# An antibody Fv against a winged helix-turn-helix regulator

The starting design is an antibody Fv modelled on a winged helix-turn-helix transcriptional regulator from Pseudonocardiaceae. Its CDR-H3 reaches across two target loops, with VL alongside, while CDR-H1 and CDR-H2 rest against a helix and a strand.

Target: MSSEAAGLAAYERVAASIRAAVASGELGPGSRLPGNRDLAQQHGVSLPTLQKAVALLQEEGWLVPRASVGVYVSDDPPKDRPAVTLSDLRRAVVELRTAVSVIEERLDRLEGESNG

Starting design: VH: QVQLVESGGGVVRPGRSLRLSCAASGFTFEFTFMNWVRQAPGKGLEWVAYIAQSSGYIYYRDSVKGRFTISRDDSKNTLYLQMNSLRTEDTAVYYCARFGWIDIPNGFDINVMDVWGLGTTVTVSS VL: DIVMTQSPLSLSVTPGEPASISCRSSQSLLDEDGENFLDWYLQKPGHSPQLLIYLASERFSGVPDRFSGSGSGTEYTLKISRVEAEDVGVYYCMQVLHDPLTFGQGTKLEIK

Predicted starting complex, target first:
């Protein structure tokens, strides 16, 4: 197993821990996240590992950056949603294309029937 | 040793496009908020956009929203500004600036624009 | 958008004398923890801007102690206790609490 796989596991565990704290209400909506150095120390990880976890949580919508001010828990965090993988995204795109095709076929039938 | 170098400025007619680049070195670019700030000739500073670390949050000033796109390539330590549908009022020197973080004694971090590039000039004229 | 209004827009100062620049915001820049998110920049002729003061009153690293910032809420002041020739340039206040981030118009400082 590569060192990259071990590093991914560490930042993923930190992200999961913060997600759980938000979901449980330990970190309430709109609350300010502790500084990166303090938070890394609390989770027993390096500063870069903590920063990566925070970046992931921002991408997922759990955390909201305020430019100069810091990082906050979202007022409207994702509800019980697992992390979205690249495979999940590809599947969603396929499903959307299929749904659009079905809608187009139904629209074509409606336009034909209205002429009858 | 922290350095930001802008490039890609030039002279173009209204309605055309330009892409600005900002090459960063000497810090962990991947985890740093980045800004574009512009200054029209003889005028004051005007904030244009920022992009958070990774593919986080992006914000634009209203006058460029829908025409400009800020982006970053963390593997190349490079910030970009794609400027479409350029107008004469977009004529300015464009600076990139990082939001460097500062430890506050109460355990919170803040970010300040502590390092700026030298700027690249965009001229939009008929 | 938060409107930042500087006064004066230009001033001429005899070397060794004090200077004072005020900055007013259209909304409070005080956050929930009591910090004022107002920064001051100096742009010397021909140069990019440089940070002087953050959080209204904190001097950035390397900034001489003749520069001081004060204020809270919507009213802020930058003071230079004794103006030197190297202080020539344009001073900007900037609010960094609310999006979009906004600068004041600038105050040009000249030596008499």
């Amino acid at each position: 197993m590569s060192s990259e796989a071990a590093g991914l596991a560490a930042y993923e565990r930190v992200a999961a821990s913060i997600r759980a704290a938000v979901a449980s209400g330990e970190l309430g909506p709109g609350s300010r996240l502790p500084g990166n150095r303090d938070l890394a120390q609390q989770h027993g990880v390096s500063l870069p590992t903590l920063q990566k976890a925070v970046a992931l949580l921002q991408e997922e919508g759990w955390l909201v950056p305020r430019a100069s001010v810091g990082v906050y828990v979202s007022d409207d965090p994702p509800k019980d949603r697992p992390a979205v993988t690249l495979s999940d995204l590809r599947r969603a795109v396929v499903e959307l294309r299929t749904a659009v095709s079905v809608i187009e076929e139904r629209l074509d039938r409606l336009e034909g029937e209205s002429n009858g | 040793q922290v350095q930001l170098v802008e490039s890609g400025g030039g002279v173009v007619r209204p309605g055309r496009s330009l892409r600005l680049s900002c090459a960063a070195s000497g810090f962990t670019f991947e985890f740093t908020f980045m800004n574009w700030v512009r200054q029209a000739p003889g005028k004051g500073l005007e904030w244009v956009a920022y992009i958070a670390q990774s593919s986080g949050y992006i914000y634009y000033r209203d006058s460029v929203k829908g025409r400009f796109t800020i982006s970053r390539d963390d593997s190349k330590n490079t910030l970009y500004l794609q400027m479409n549908s350029l107008r004469t009022e977009d004529t300015a020197v464009y600076y990139c600036a990082r939001f460097g973080w500062i430890d506050i004694p109460n355990g919170f971090d803040i970010n300040v624009m502590d390092v700026w590039g030298l700027g690249t000039t965009v001229t939009v004229s008929s | 958008d938060i409107v930042m209004t500087q006064s004066p827009l230009s001033l001429s100062v005899t070397p060794g004398e004090p200077a004072s620049i005020s900055c007013r915001s259209s909304q409070s820049l005080l956050d929930e923890d009591g910090e004022n998110f107002l920064d001051w920049y100096l742009q010397k002729p021909g140069h990019s801007p440089q940070l002087l003061i953050y959080l209204a009153s904190e001097r950035f690293s390397g900034v001489p102690d003749r520069f001081s910032g004060s204020g809270s809420g919507t009213e802020y002041t930058l003071k230079i206790s004794r103006v030197e020739a190297e202080d020539v340039g344009v001073y900007y206040c900037m609010q960094v609490l609310h999006d979009p981030l906004t600068f004041g118009q600038g105050t040009k400082l000249e030596i008499k």

All structures and binding outcomes here are computed, not measured. Numbering runs sequentially along each chain, with no antibody scheme, and binder residues are marked VH or VL. The starting design is the initial running best.

## Around target Ser68 and the neighbouring helices

The first design, VL p.Val96Gln, replaces a CDR-L3 valine that rests against target Ser68. Relative to the running best, it is predicted to bind worse. The complex cannot be modelled with confidence, but glutamine may be too long or polar for this spot.

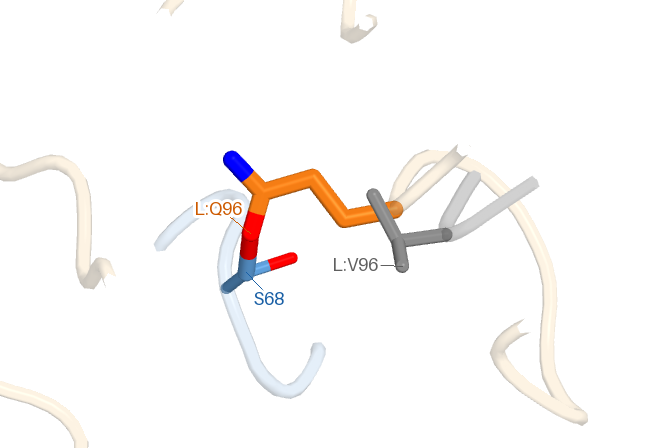
VL p.Val96Gln beside target Ser68, with the old side chain in gray, the new one in orange and the target in blue. These views use one predicted model apiece and draw its polar contacts as dashes; some don't hold up in repeat predictions, and the text doesn't count them.

VH p.Ile110Glu changes a CDR-H3 residue that only grazes target Arg32, Ser68 and Val69. The predicted effect on binding is negative. No reliable pose emerges, despite the nearby arginine as a possible partner. Perhaps isoleucine supports the loop's shape in a way a charged side chain cannot.

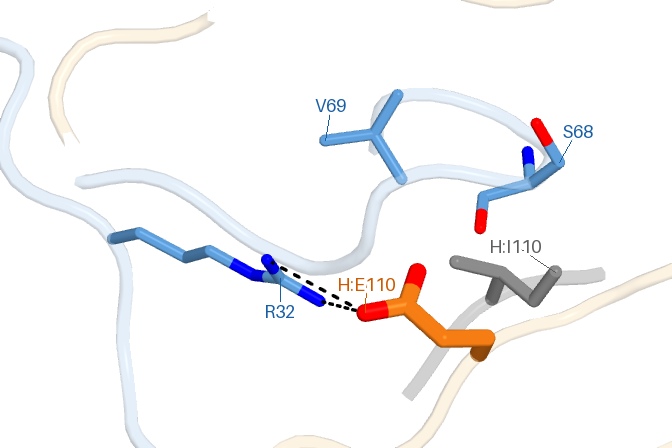
VH p.Ile110Glu with target Arg32, Ser68 and Val69.

In CDR-H1, VH p.Phe31Met removes a ring lying against target Pro48 and Gln51. This is expected to leave the Fv binding less tightly. Its placement becomes uncertain, and a flexible methionine may cover this helix less well than a flat ring.

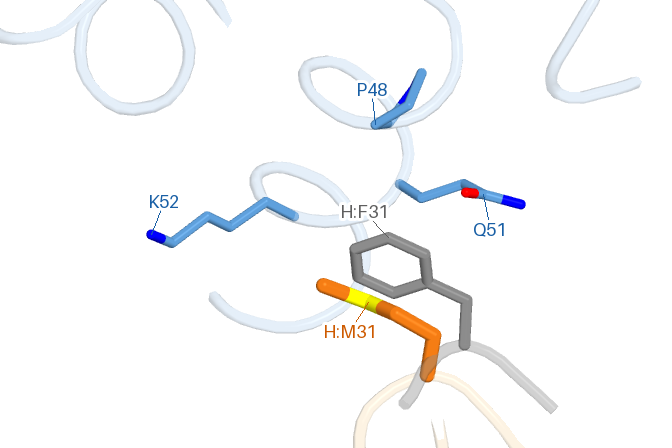
VH p.Phe31Met with target Pro48, Gln51 and Lys52.

VH p.Ser55Tyr enlarges a CDR-H2 residue that just brushes target Glu59. It is predicted to bind about as well as the running best, and is not kept. The tyrosine meets target Arg91, and its backbone hydrogen-bonds to target Ser87. VH Gly56 reaches target Arg90, and VH Gln82 and Asn84 reach target Ser101, while VH Phe31 loses target Pro48. These extra contacts outside the main site bring no evident gain.

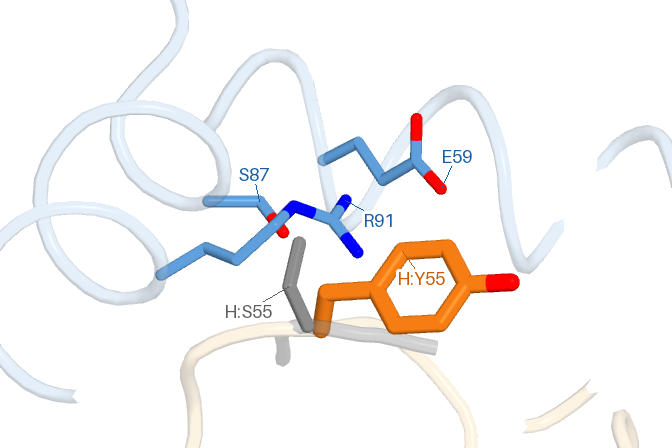
VH p.Ser55Tyr with target Glu59, Ser87 and Arg91, the old binder overlaid on the new pose.

VL p.Val96Thr returns to the valine against target Ser68. The computed effect on binding is negative, and there is no trustworthy pose to inspect. Threonine is nearly valine's size, so together with the glutamine result this suggests that polarity is the problem.

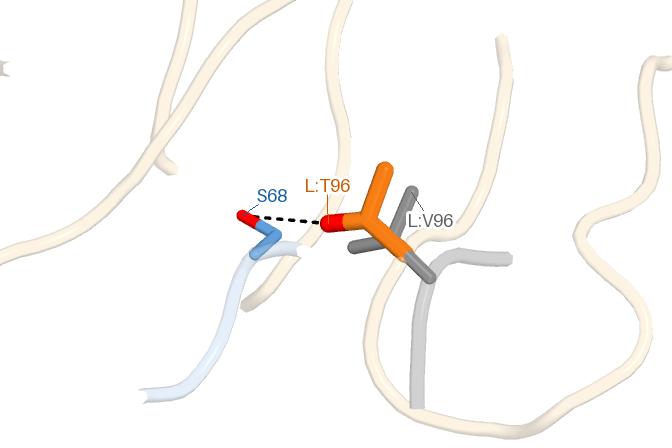
VL p.Val96Thr beside target Ser68.

VH p.Phe31Asp puts a short acid where the ring meets target Pro48 and Gln51. The Fv is expected to hold the target less tightly, and its position is again unresolved. With both methionine and aspartate falling short, a broad aromatic surface seems to matter here.

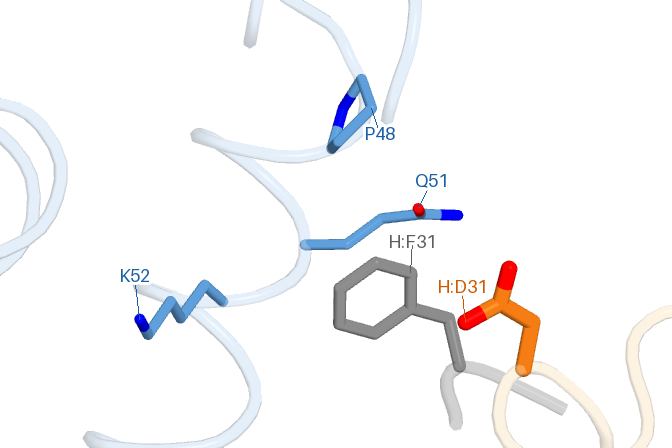
VH p.Phe31Asp with target Pro48, Gln51 and Lys52.

VL p.Phe37Leu alters the CDR-L1 ring covering target Ser68 and Val69. Compared with the running best, it is predicted to bind worse. No dependable contacts can be read, though leucine plausibly fills less of the space against this loop.

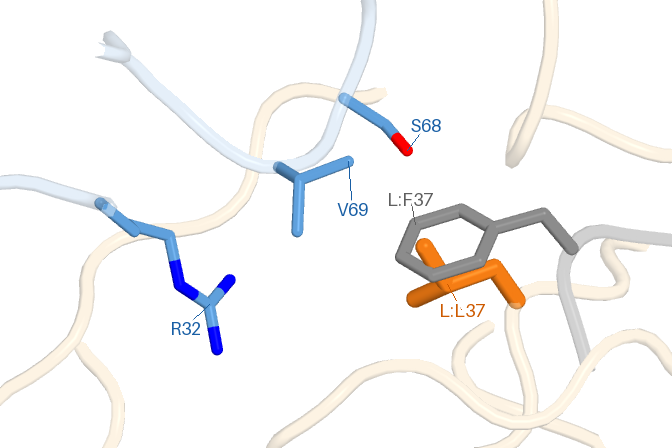
VL p.Phe37Leu with target Arg32, Ser68 and Val69.

VH p.Trp101Tyr swaps the CDR-H3 aromatic that leans on target Arg37 and Leu47. The expected effect on binding is negative. The pose is too uncertain to interpret, but tyrosine may not span both residues as the larger indole does. The starting design remains the running best.

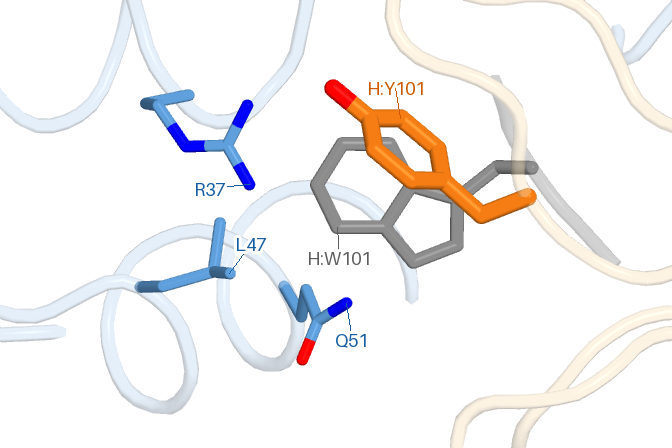
VH p.Trp101Tyr with target Arg37, Leu47 and Gln51.

## CDR-L1 and target Arg32

VL p.Asp31His replaces an aspartate that forms a salt bridge with target Arg32. It is predicted to leave the Fv binding far more tightly, and becomes the running best.

The histidine sits against target Val69 and hydrogen-bonds to target Tyr72, while VL Glu35 takes up a salt bridge with target Arg32. VH Ala52 gains contact with target Pro65, and VH Phe108 with target Pro34, although VL Glu32 loses target Arg66 and Tyr72. One reading is that this loop is crowded with acids, and removing one lets it settle while the arginine still has partners.

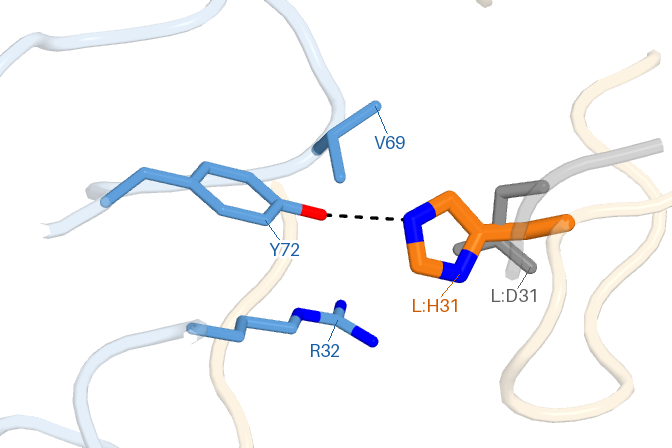
VL p.Asp31His with target Arg32, Val69 and Tyr72.

## The VH loops, from target Gly35 to Pro65

On that background, VH p.Gly56Lys adds a side chain at a CDR-H2 position with no stable target contact. Relative to the running best, it is predicted to bind better, and is carried forward. The lysine lies along target Glu59 and hydrogen-bonds to its backbone. VH Ser54 also bonds to that glutamate, and VH Tyr50 to the backbone of target Ala67, which VH Phe33 no longer contacts. A positive charge plausibly suits acidic target Glu59 and Glu60, although no salt bridge appears.

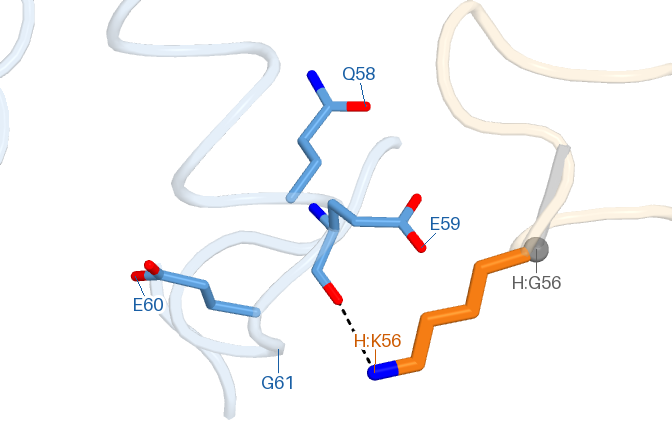
VH p.Gly56Lys with target Gln58, Glu59, Glu60 and Gly61.

VH p.Gly107Trp changes a CDR-H3 glycine that shares a backbone hydrogen bond with target Gly35. The predicted effect is roughly neutral, so glycine stays. Tryptophan only skims target Gly35 and Asp38. VH Phe108 loses target Pro34 and VH Asp109 loses hydrogen bonds to target Arg32 and Asn36, while VH Phe33 regains target Ala67. The bulk seems tolerated without being useful.

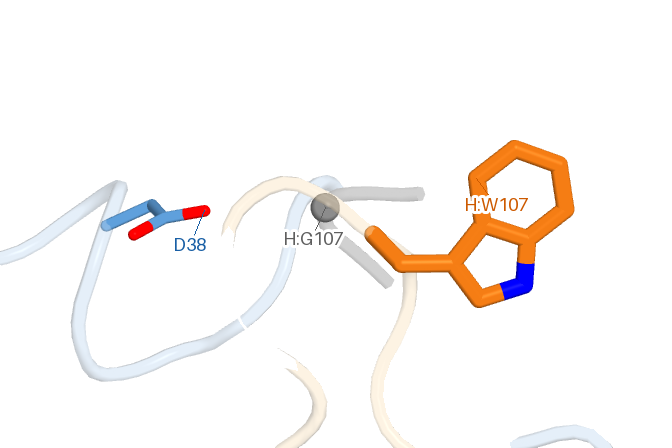
VH p.Gly107Trp beside target Asp38.

VH p.Phe33Ile trims a CDR-H1 residue that presses on target Pro65. The Fv is expected to bind more tightly, making this the running best. Isoleucine makes only glancing contact with target Pro65 and Ala67, and VL Leu101 now rests on that alanine. VH Tyr50 loses its hydrogen bond there, and VH Gln53 loses target Ala55 and Gln58. The contacts do not readily explain the gain, though a smaller side chain may relieve crowding.

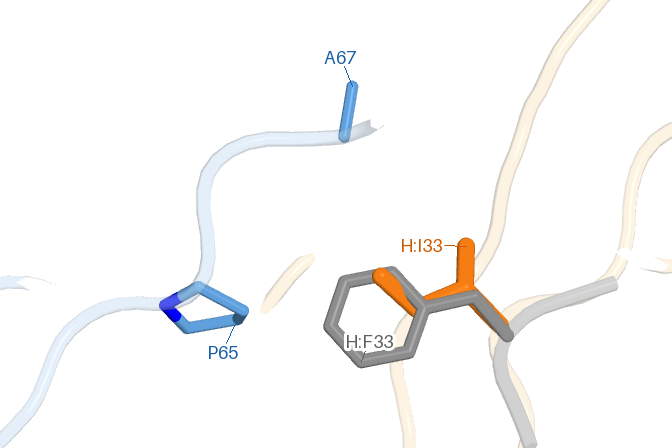
VH p.Phe33Ile with target Pro65 and Ala67.

VH p.Tyr57Ile removes a CDR-H2 tyrosine that lies across target Gln58, Val64 and Pro65 and hydrogen-bonds to the backbones of target Gln58 and Leu63. It is predicted to bind worse than the running best, so tyrosine stays. Isoleucine retains only the proline contact. VH Tyr50 recovers its bond to target Ala67, but VL Glu35 loses its bridge to target Arg32. The likely cost is the missing ring and hydroxyl, which together supply reach and hydrogen bonding.

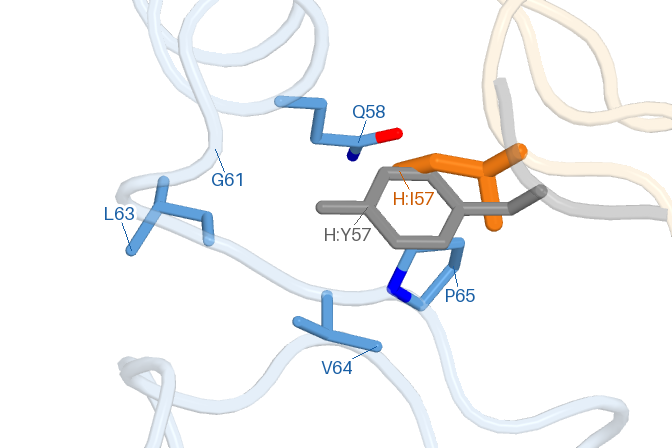
VH p.Tyr57Ile with target Gln58, Gly61, Leu63, Val64 and Pro65.

VH p.Thr32Ile changes a CDR-H1 residue with no persistent target contact. Its modelled effect is about neutral, and it is not kept. Isoleucine does not engage the target either, which probably explains the result, though VH Trp101 picks up target Asn36.

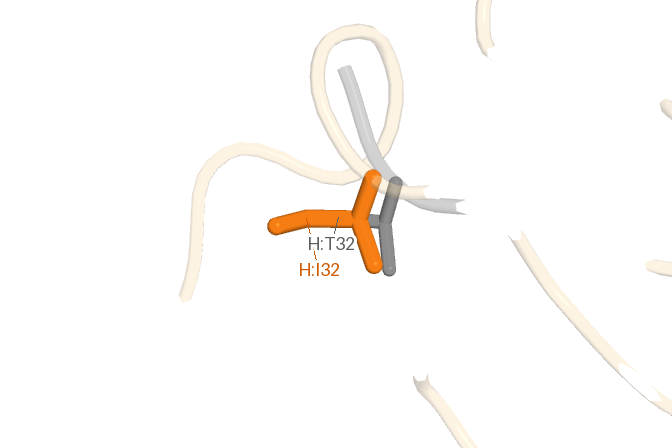
VH p.Thr32Ile, with no target residue close enough to draw.

## Along the target loop from Arg32 to Gly35

VL p.His31Ile replaces the histidine, which in the running best touches target Arg32 and hydrogen-bonds to target Tyr72. The Fv is expected to bind about as tightly, and histidine is retained. Isoleucine sits only loosely near target Arg32, Val69 and Tyr72. This suggests that the earlier large gain owes more to removing aspartate than to histidine's own hydrogen bond.

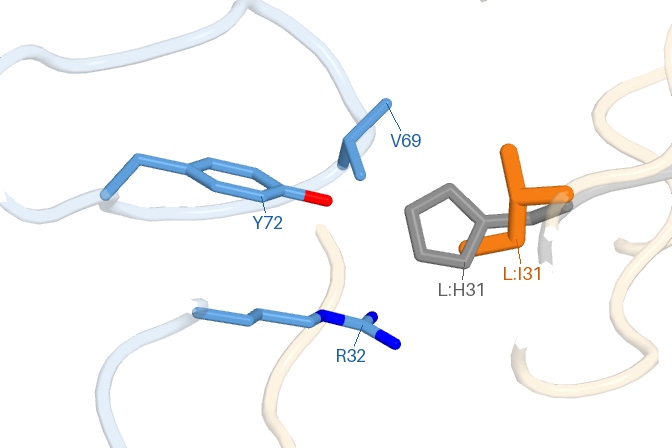
VL p.His31Ile with target Arg32, Val69 and Tyr72.

VH p.Asp109His alters a CDR-H3 residue that rests on target Gly35, bonds through its own backbone to target Arg32, and bonds to both backbone and side chain of target Asn36. Relative to the running best, it is predicted to bind about the same, so aspartate stays. Histidine keeps the contact with target Gly35 and the bond to the backbone of target Asn36, a residue VH Trp101 now also touches. The negative charge appears dispensable.

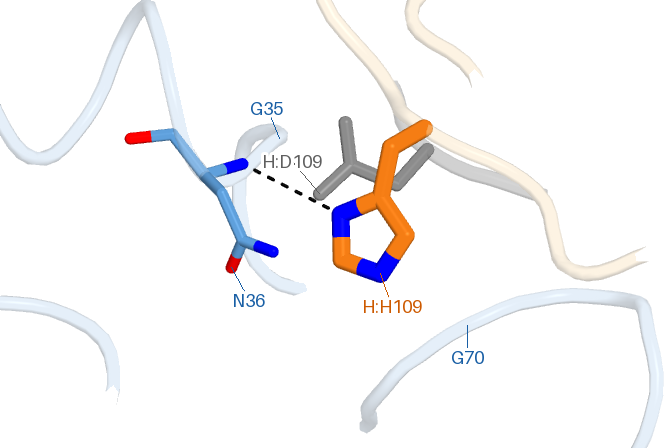
VH p.Asp109His with target Gly35, Asn36 and Gly70.

## The whole interface

The overall best design combines VH p.Phe33Ile/p.Gly56Lys with VL p.Asp31His. It has a confidently modelled interface and is predicted to bind far better than the start.

Final design: VH: QVQLVESGGGVVRPGRSLRLSCAASGFTFEFTIMNWVRQAPGKGLEWVAYIAQSSKYIYYRDSVKGRFTISRDDSKNTLYLQMNSLRTEDTAVYYCARFGWIDIPNGFDINVMDVWGLGTTVTVSS VL: DIVMTQSPLSLSVTPGEPASISCRSSQSLLHEDGENFLDWYLQKPGHSPQLLIYLASERFSGVPDRFSGSGSGTEYTLKISRVEAEDVGVYYCMQVLHDPLTFGQGTKLEIK

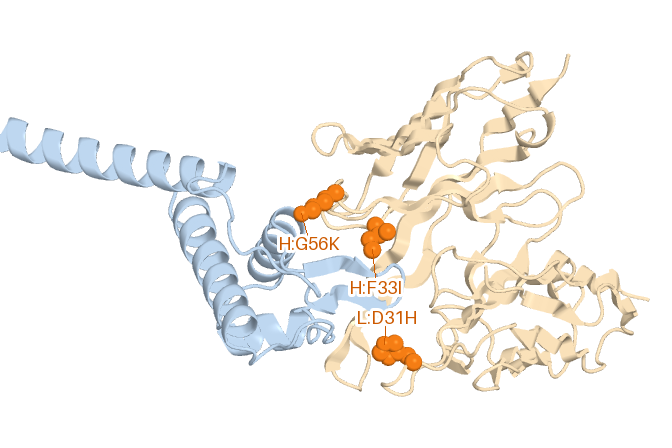
The final complex, with the target in pale blue, the binder in pale orange and the side chains that differ from the start as orange spheres.

The predictions favor a set of aromatics: VH Phe31 on the helix around target Gln51, VH Tyr57 across target Gln58, Val64 and Pro65, VH Trp101 on target Leu47, and VL Phe37 on target Ser68 and Val69. They also favor nonpolar side chains at VL 96 and VH 110. VH Asp103 pairs with target Arg37, and VH Asn111 hydrogen-bonds to target Ala67 and Ser68, but no substitution tests either.

Around that core, the predictions favor histidine or isoleucine over aspartate at VL 31, with VL Asp33 and Glu35 left to pair with target Arg32. They prefer isoleucine to phenylalanine at VH 33, and lysine to glycine at VH 56, although the lysine's own contacts do not persist in the final model. Extra bulk at VH 55 or VH 107 offers no expected benefit. The changes they disfavor are shrinking or removing the core aromatics and making VL 96 or VH 110 polar.